Target: bacteriocin immunity protein, from an uncultured *Clostridium* species: MNKKEQCTMAKDIIHSLYNCFAETKNNDLDNAQKVLLKAYKKLDSSNISGLSLYIERIVKYLYWTTFNNKIHLTLQQEDLIRQLSDIGKRTGLNGAYSGFRNESQF
Starting binder, a nanobody: QVQLQESGGGLVQPGGSLRLSCAASGSISDIYAMGWYRQVPGKERELVATIYSSGNTVFADSARGRFTISRGNAKNTVYLQMNNLKPEDTAVYYCWSDGRLFGAPTTWGQGTQVTVSS

The two are predicted to dock like this:
Amino acid sequence: MNKKEQCTMAKDIIHSLYNCFAETKNNDLDNAQKVLLKAYKKLDSSNISGLSLYIERIVKYLYWTTFNNKIHLTLQQEDLIRQLSDIGKRTGLNGAYSGFRNESQF
Amino acid sequence: QVQLQESGGGLVQPGGSLRLSCAASGSISDIYAMGWYRQVPGKERELVATIYSSGNTVFADSARGRFTISRGNAKNTVYLQMNNLKPEDTAVYYCWSDGRLFGAPTTWGQGTQVTVSS
């Protein structure tokens, strides 16, 4: 999968994930929805160097924010996040989760 | 508003094939994605396959390699070809669509029963 295909696939999954989170109508997901929307717009309008790394940062933030807000992900939400993670896995990020805990960082 | 109508379900023997169809009507220009989820009684709906307006497709691991998803020429119908069916594929299959507007509610069909049994 080339970089352009990765970008398009990520945008599609992010769109579905946004709507999937919005349907839960849980205010604790507001920042996750903001991150997803910012990510979609950034992927749509920019030539992103380090696409796989950017995707992984989004995925790690989503797990962190849902964990910290004690949100049980539905199977649909989990599946979409896993698919997004699969797109980003080429970076081989094994590093510690850190530094990306606010929607403004995206 | 989008309405979805499934068809093609039924009873089939293990190893057999079925083709499900989902016809969309109404505000079809608002569709961003269409696809299929399935549900076994007492469990949550799980993804089977999705096709996006971009042409991108995604599959659940259980479906990969056995199922294909395609869009009809009119772009308002989606097909799920299910091959080498197994008893664990027995479920109600729901067509599903996602809207272009962020925050748009998901639309679901009423479901079609697929039963894989000898």

Every structure and every verdict on binding below is computed, a prediction resting on a modelled interface and not a measurement; residues are numbered sequentially along each chain.

## Variant 1: Ser54Asp, Phe102Met, Gly103Ala

The first variant makes three swaps in the binder. Ser54, in CDR2, hydrogen-bonds to the target's Asp12. Phe102, in CDR3, lies against a largely aromatic cluster on the target, formed by His15, Tyr18, Leu37 and Tyr40. Its neighbour Gly103 makes a backbone hydrogen bond to the target's Asn19. In terms of binding the target, the three swaps together presumably make the binder far inferior to the starting design, which remains the incumbent. The model finds no placement it can trust, so no new contacts can be read for any of the three residues. One likely contributor is charge, since Asp54 would bring a second acid towards the target's Asp12, but the trial cannot divide the blame.

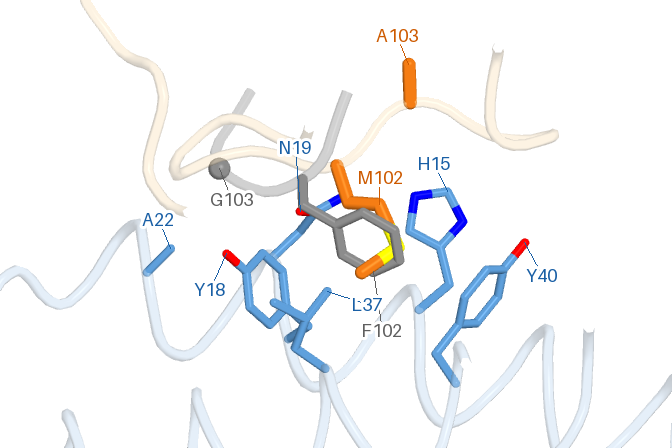
Close-up of Phe102Met and Gly103Ala, with the old side chains in gray, the new ones in orange and target residues including His15, Tyr18, Asn19, Leu37 and Tyr40 in blue. Each close-up shows one of several predicted models, with close polar atoms joined by dashes; the text counts only contacts that most of the models share.

## Variant 2: Asn56Ser, Arg100Lys, Leu101Gly

Asn56, in CDR2, rests against the target's Met9 and hydrogen-bonds to its Asp12. In CDR3, Arg100 gives a backbone hydrogen bond to His15 of the target, while Leu101 only grazes Asn19. All three change here. The predicted affinity class for the combination is compromised, and the incumbent stands. Ser56 keeps the bond to Asp12 but loses Met9. Lys100 no longer holds His15 by its backbone, and Gly101 makes only slight contact with His15 and Asn19. The binder's Asp98 also loses its hold on Asn19 and now sits close to the target's Glu23. Two acids so near each other probably repel, which may explain part of the loss.

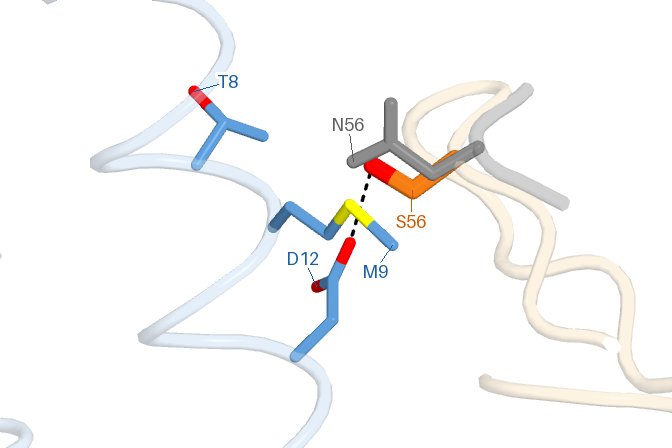
Close-up of Asn56Ser beside the target's Thr8, Met9 and Asp12.

## Variant 3: Asn56Ser

This variant takes one swap from the previous trio and tests it alone: Asn56, with its contact on the target's Met9 and its hydrogen bond to Asp12, becomes serine. The binder is altered, yet its grip on the target is predicted to stay about as it was, and the swap is not carried forward. Ser56 still hydrogen-bonds to Asp12, and only the contact with Met9 disappears. The shorter polar side chain apparently does the essential work. The weakness of the previous variant therefore more likely comes from positions 100 and 101, or from the combination, than from Ser56 itself.

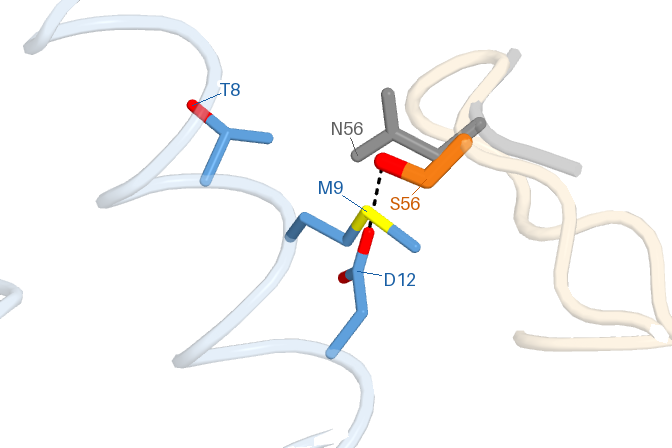
Close-up of Asn56Ser on its own, with the target's Thr8, Met9 and Asp12.

## Variant 4: Gly103Tyr

Gly103, in CDR3, has no side chain to offer, and its contribution is the backbone hydrogen bond to the target's Asn19. The swap puts a large aromatic residue in its place. Regarding Gly103Tyr on this binder, the prediction is that it binds the target more loosely, so glycine stays. The result is instructive because the variant gains visible contacts: Tyr103 lies against the target's Tyr18 and hydrogen-bonds to it, and the binder's Tyr32 picks up a hydrogen bond to Tyr40. What goes is the backbone bond to Asn19. The new contacts evidently do not compensate, perhaps because so bulky a side chain is poorly accommodated here.

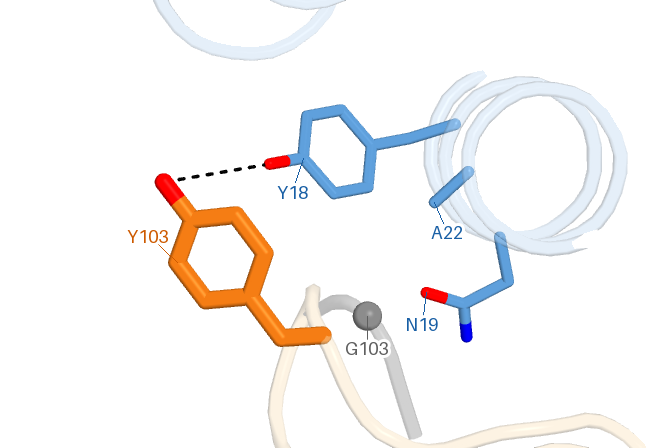
Close-up of Gly103Tyr near the target's Tyr18, Asn19 and Ala22.

## Variant 5: Asn56Gln

The next variant returns to position 56 in CDR2, where Asn56 touches the target's Met9 and hydrogen-bonds to Asp12. Glutamine has the same amide group on a longer chain. Note that Asn56Gln is expected to weaken the complex with the target, and the incumbent is unchanged. Gln56 still lies against Met9 but no longer bonds to Asp12. This mirrors the serine variant, which kept Asp12, lost Met9 and held its level. Taken together, the two suggest that the hydrogen bond to Asp12 matters more at this position than the contact with Met9.

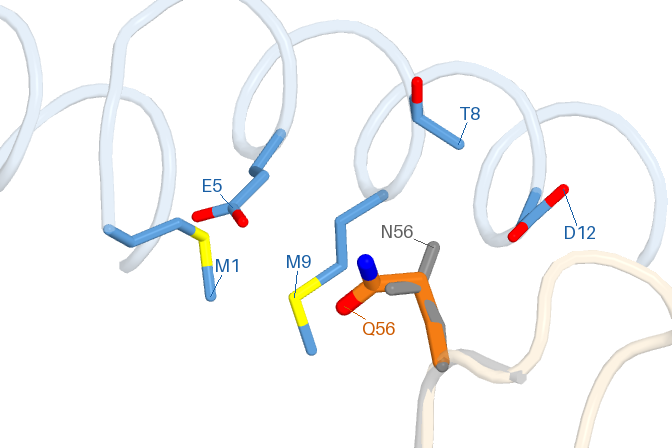
Close-up of Asn56Gln with target residues including Met9 and Asp12.

## Variant 6: Gly103Leu

Gly103 is swapped again, this time for leucine, with the same backbone hydrogen bond to the target's Asn19 at stake. In terms of binding the target, Gly103Leu presumably makes the binder inferior to the incumbent, which keeps its glycine. Leu103 finds no lasting contact of its own, and the whole binder settles differently. Tyr32 now rests against the target's Tyr40, Tyr52 hydrogen-bonds to the backbone of Asp12, and Asp98 lies against His15. In exchange, Val58 leaves Gln83, Asp98 leaves its packing on Asn19, and Arg100 loses its backbone bond to His15. As with tyrosine, added bulk seems ill suited to this position.

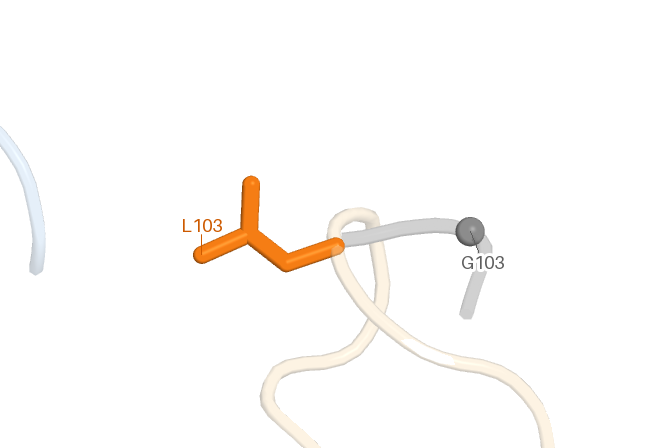
Close-up of Gly103Leu, with the old binder laid onto the new pose and no target residue close enough to be drawn.

## Variant 7: Tyr52Lys

Tyr52, in CDR2, lies against the target's Asp12 and hydrogen-bonds to Ser16. Lysine replaces the aromatic ring with a flexible, positively charged chain. The predicted affinity class for Tyr52Lys is badly compromised, and tyrosine is retained. The model offers no dependable placement, so the fate of the individual contacts is unknown. A positive charge might be thought to suit a site next to Asp12, but any such attraction apparently does not make up for losing the tyrosine.

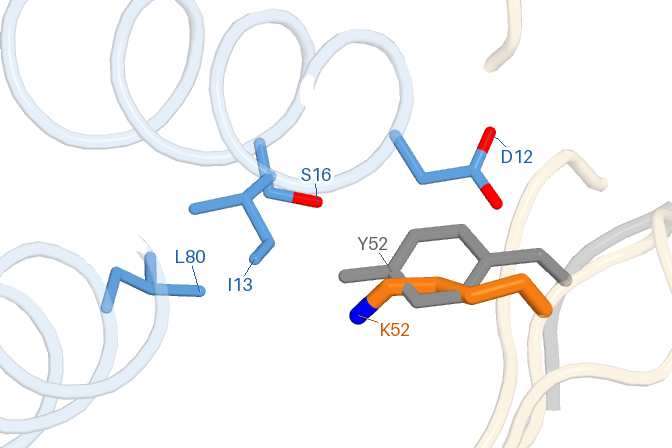
Close-up of Tyr52Lys near the target's Asp12, Ile13, Ser16 and Leu80.

## Variant 8: Asp98Asn, Leu101Ala, Phe102Tyr

Three CDR3 residues change together. Asp98 hydrogen-bonds to the target's Ser16 and Asn19 and lies against the latter. Leu101 makes only a slight contact with Asn19, and Phe102 sits among His15, Tyr18, Leu37 and Tyr40. The binder is altered by these swaps, and its grip on the target is predicted to be greatly loosened; none is kept. Asn98 is left with faint contacts to Ser16, Cys20 and Gln76, Ala101 touches Asn19 as lightly as before, and Tyr102 keeps only Tyr18. Elsewhere, Tyr37 exchanges its hydrogen bond to Gln76 for one to Asp79, and Tyr52 loses Ser16. The added hydroxyl of Tyr102 may sit badly where Phe102 was wholly apolar, though the trial does not isolate it.

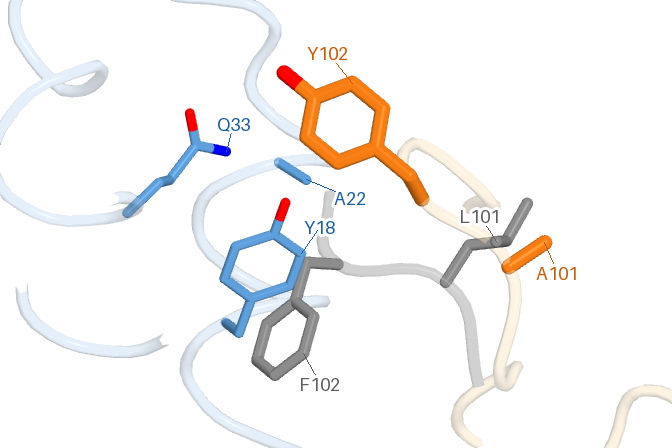
Close-up of Phe102Tyr and Leu101Ala, with the old binder laid onto the new pose and the target's Tyr18, Ala22 and Gln33 drawn.

## Variant 9: Val58Ile

Val58, in CDR2, rests against the target's Gln83. Isoleucine is the same kind of side chain, one carbon larger. Regarding Val58Ile on this binder, the prediction is that it binds the target more tightly, and the variant becomes the new incumbent. Ile58 keeps Gln83 and also reaches the target's Ile13, while the neighbouring Phe59 gains a backbone hydrogen bond to Gln83. The likely reason is size: the extra carbon gives more apolar surface to set against Ile13.

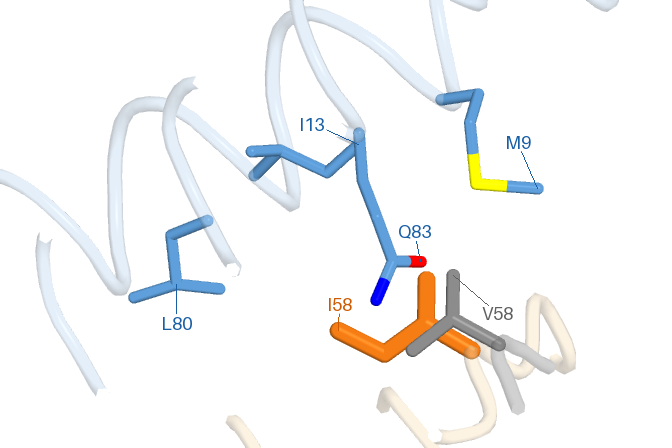
Close-up of Val58Ile with the target's Met9, Ile13, Leu80 and Gln83.

## Variant 10: Thr57Glu

Next to Ile58, the CDR2 residue Thr57 does little more than brush the target's Met9. The swap gives it a longer, negatively charged side chain. Note that Thr57Glu is expected to leave the complex with the target essentially unchanged, and threonine remains in the incumbent. Glu57 has the same marginal contact with Met9, and the one addition is the binder's Leu47 coming to lie against Asp79. A residue so little engaged with the target probably has little influence either way.

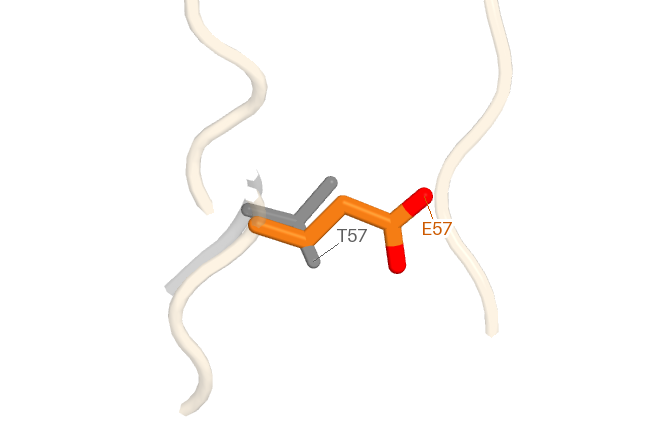
Close-up of Thr57Glu, where no target residue lies close enough to be drawn.

## Variant 11: Tyr52Asn, Gly103Leu, Pro105Ser

This variant combines a CDR2 swap with two in CDR3. Tyr52 lies against the target's Asp12 and hydrogen-bonds to Ser16, Gly103 holds Asn19 through its backbone, and Pro105 lightly touches Glu23. In terms of binding the target, the trio presumably makes the binder far inferior to the incumbent, which is left as it was. Again no reliable placement emerges, and no new contacts can be described. Losing the aromatic ring at 52 and adding bulk at 103 are both plausible causes, since Tyr52Lys and Gly103Leu were each unfavourable alone. The part played by Pro105Ser stays open.

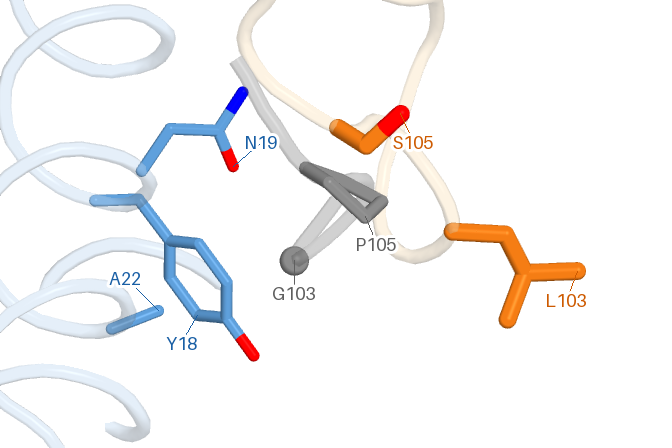
Close-up of Gly103Leu and Pro105Ser, laid onto the earlier design's pose, with the target's Tyr18, Asn19 and Ala22.

## Variant 12: Ala104Gly

Ala104, in CDR3, has only a marginal contact with the target's Asn19. The swap removes its single methyl group. The predicted affinity class for Ala104Gly is improved, and the incumbent now carries Gly104 along with Ile58. The contacts do not explain this, for Gly104 touches Asn19 as slightly as alanine did and nothing else is seen to change. Glycine's greater backbone freedom may help the loop settle, but that is conjecture.

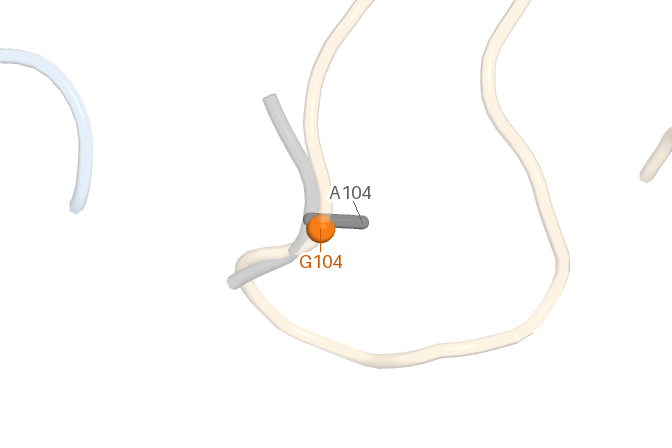
Close-up of Ala104Gly, with no target residue close enough to be drawn.

## Variant 13: Tyr32Lys, Phe59Leu, Phe102Ser

Here one residue changes in CDR1, one in CDR2 and one in CDR3. In the incumbent, Tyr32 hydrogen-bonds to the target's Asp12 and Tyr40 and lies against Asp12 and His15. Phe59 gives a backbone hydrogen bond to Gln83, and Phe102 occupies its usual place among His15, Tyr18, Leu37 and Tyr40. The binder is altered by the three swaps, and its grip on the target is predicted to be greatly loosened, so all are dropped. Lys32 and Leu59 keep no lasting contact, and Ser102 only skims Tyr18 and Asn19. Leu101 moves against His15 and Tyr18, and Tyr52 bonds to the backbone of Asp12, but Glu44 loses the backbone of Leu75 and Arg100 loses His15. Serine is probably too small and polar to replace Phe102, although the other two swaps may contribute as much.

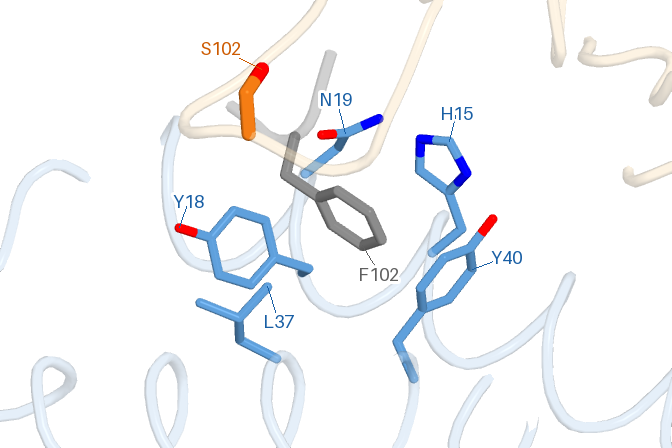
Close-up of Phe102Ser among the target's His15, Tyr18, Asn19, Leu37 and Tyr40.

## Variant 14: Ile58Leu, Phe102Asp, Gly103Ala

Ile58 rests against the target's Ile13 and Gln83, Phe102 against His15, Tyr18, Leu37 and Tyr40, and Gly103 bonds to Asn19 through its backbone. All three are swapped. Regarding this combination, the prediction is that it binds the target far more loosely, and the incumbent is unaffected. Leu58 keeps Ile13 but not Gln83, Asp102 retains only Leu37, and Ala103 has no stable contact. The binder also shifts: Tyr32 gives up its packing on Asp12 and its bond to Tyr40 and moves against Lys11, Tyr37 trades Gln76 for Glu23, and Leu47 comes to lie against Gln76. A charged side chain is an unlikely substitute for phenylalanine in such surroundings, but the trial does not single it out.

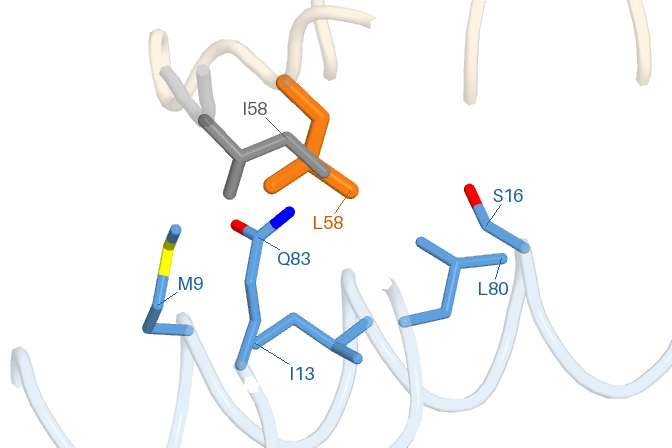
Close-up of Ile58Leu with the target's Met9, Ile13, Ser16, Leu80 and Gln83.

## Variant 15: Asp98Glu, Gly99Pro, Thr106Ser

Three more CDR3 residues change at once. In the incumbent, Asp98 hydrogen-bonds to the target's Asn19, Gly99 gives a backbone hydrogen bond to His15, and the side chain of Thr106 bonds to Glu23. Note that the three swaps together are expected to strengthen the complex with the target, and all are carried forward. Glu98 now lies against His15 and Ser16, hydrogen-bonds to both, and also bonds to the backbone of Ser16. Pro99 makes its backbone bond to Asn19 instead of His15, and Ser106 keeps Glu23 while adding a backbone bond to it. The longer acid probably reaches what aspartate could not, though the gain belongs to the trio as tested.

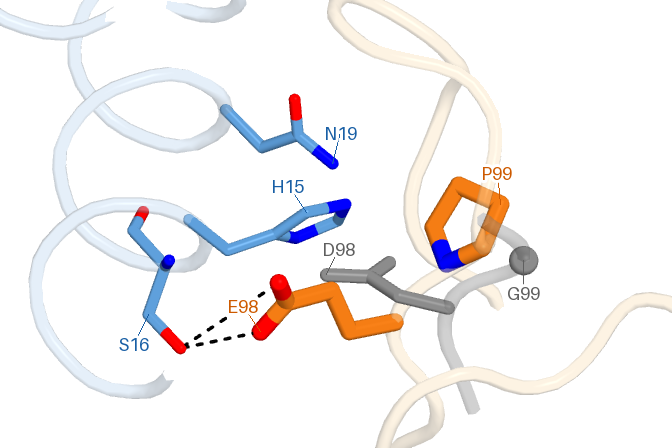
Close-up of Asp98Glu and Gly99Pro with the target's His15, Ser16 and Asn19.

## Variant 16: Phe102Ile

Phe102 is now changed by itself, from an aromatic to a branched aliphatic side chain. Its partners are still the target's His15, Tyr18, Leu37 and Tyr40. In terms of binding the target, Phe102Ile presumably makes the binder inferior to the incumbent, and phenylalanine stays. Ile102 touches the same four residues, yet Tyr32 loses its hydrogen bond to Tyr40 and Pro99 its backbone bond to Asn19. Apolar character alone thus seems insufficient, and the aromatic ring probably suits these mostly aromatic neighbours better.

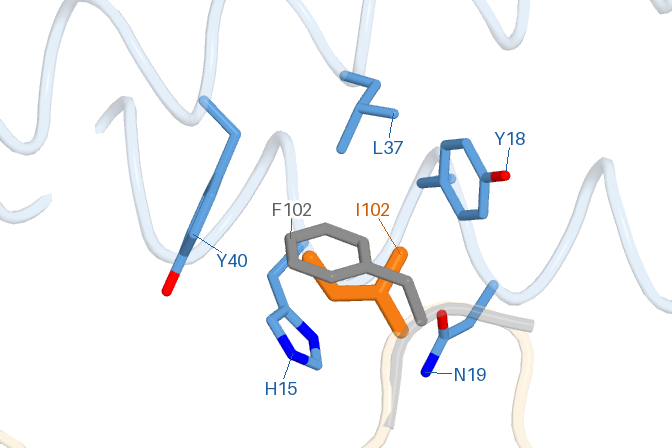
Close-up of Phe102Ile with the target's His15, Tyr18, Asn19, Leu37 and Tyr40.

## Variant 17: Glu98Asp, Pro99Gly, Pro105Arg

Two of these swaps restore the starting residues at 98 and 99, and the third is new. Glu98 holds the target's His15 and Ser16, Pro99 bonds to Asn19 through its backbone, and Pro105 only grazes Glu23. The predicted affinity class for the combination is compromised, and the incumbent stands. Asp98 returns to Asn19, Gly99 returns to His15, and Arg105 makes no lasting contact. The shorter acid's loss of His15 and Ser16 is a plausible cause, consistent with the earlier gain, but Arg105 prevents a clean reading.

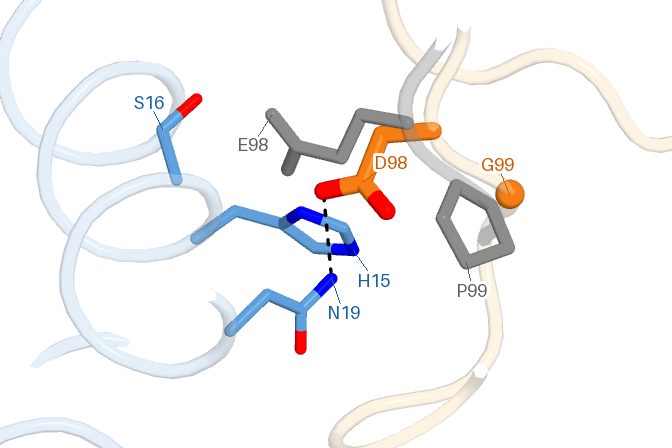
Close-up of Glu98Asp and Pro99Gly with the target's His15, Ser16 and Asn19.

## The final design

The best design is the incumbent from variant 15, which differs from the start by Val58Ile, Asp98Glu, Gly99Pro, Ala104Gly and Thr106Ser. It is predicted to bind far better than the starting nanobody.

Final binder: QVQLQESGGGLVQPGGSLRLSCAASGSISDIYAMGWYRQVPGKERELVATIYSSGNTIFADSARGRFTISRGNAKNTVYLQMNNLKPEDTAVYYCWSEPRLFGGPSTWGQGTQVTVSS

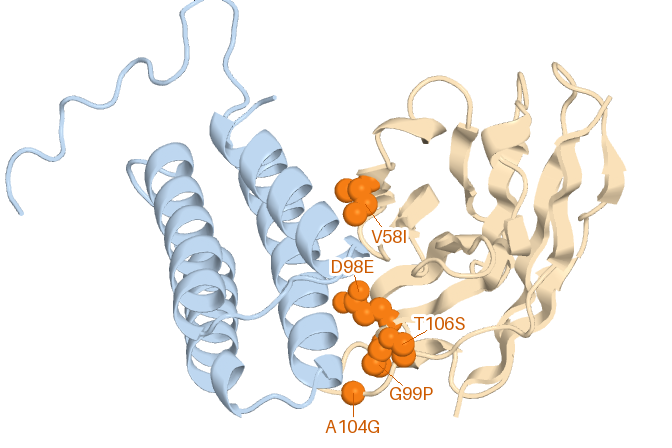
The whole final complex, with the target in pale blue, the binder in pale orange and the side chains that differ from the start as orange spheres.

## What this target wants from a binder

The predictions favor an aromatic anchor at position 102, set among the target's His15, Tyr18, Leu37 and Tyr40. Isoleucine alone weakens the binder, and methionine, tyrosine, serine and aspartate appear only in combinations that fare far worse. Beside it, position 103 favors glycine: tyrosine and leucine each cost affinity in the model, even where tyrosine adds contacts.

In CDR2, Tyr52 is best kept, for lysine alone is severely unfavourable. Position 56 needs a short polar side chain that can hydrogen-bond to the target's Asp12; asparagine and serine serve about equally, glutamine less well. Position 58 favors isoleucine over valine, for its reach to Ile13, while leucine is untested alone.

At 98 and 99, glutamate and proline are favored as a pair over aspartate and glycine, with His15 and Ser16 as the likely reward, but the two were never separated. Gly104 helps for reasons the contacts do not show, and position 57 seems indifferent. The things to avoid are bulk at 103, the loss of the aromatic residues at 52 and 102, and, more tentatively, further negative charge near the target's Asp12 and Glu23.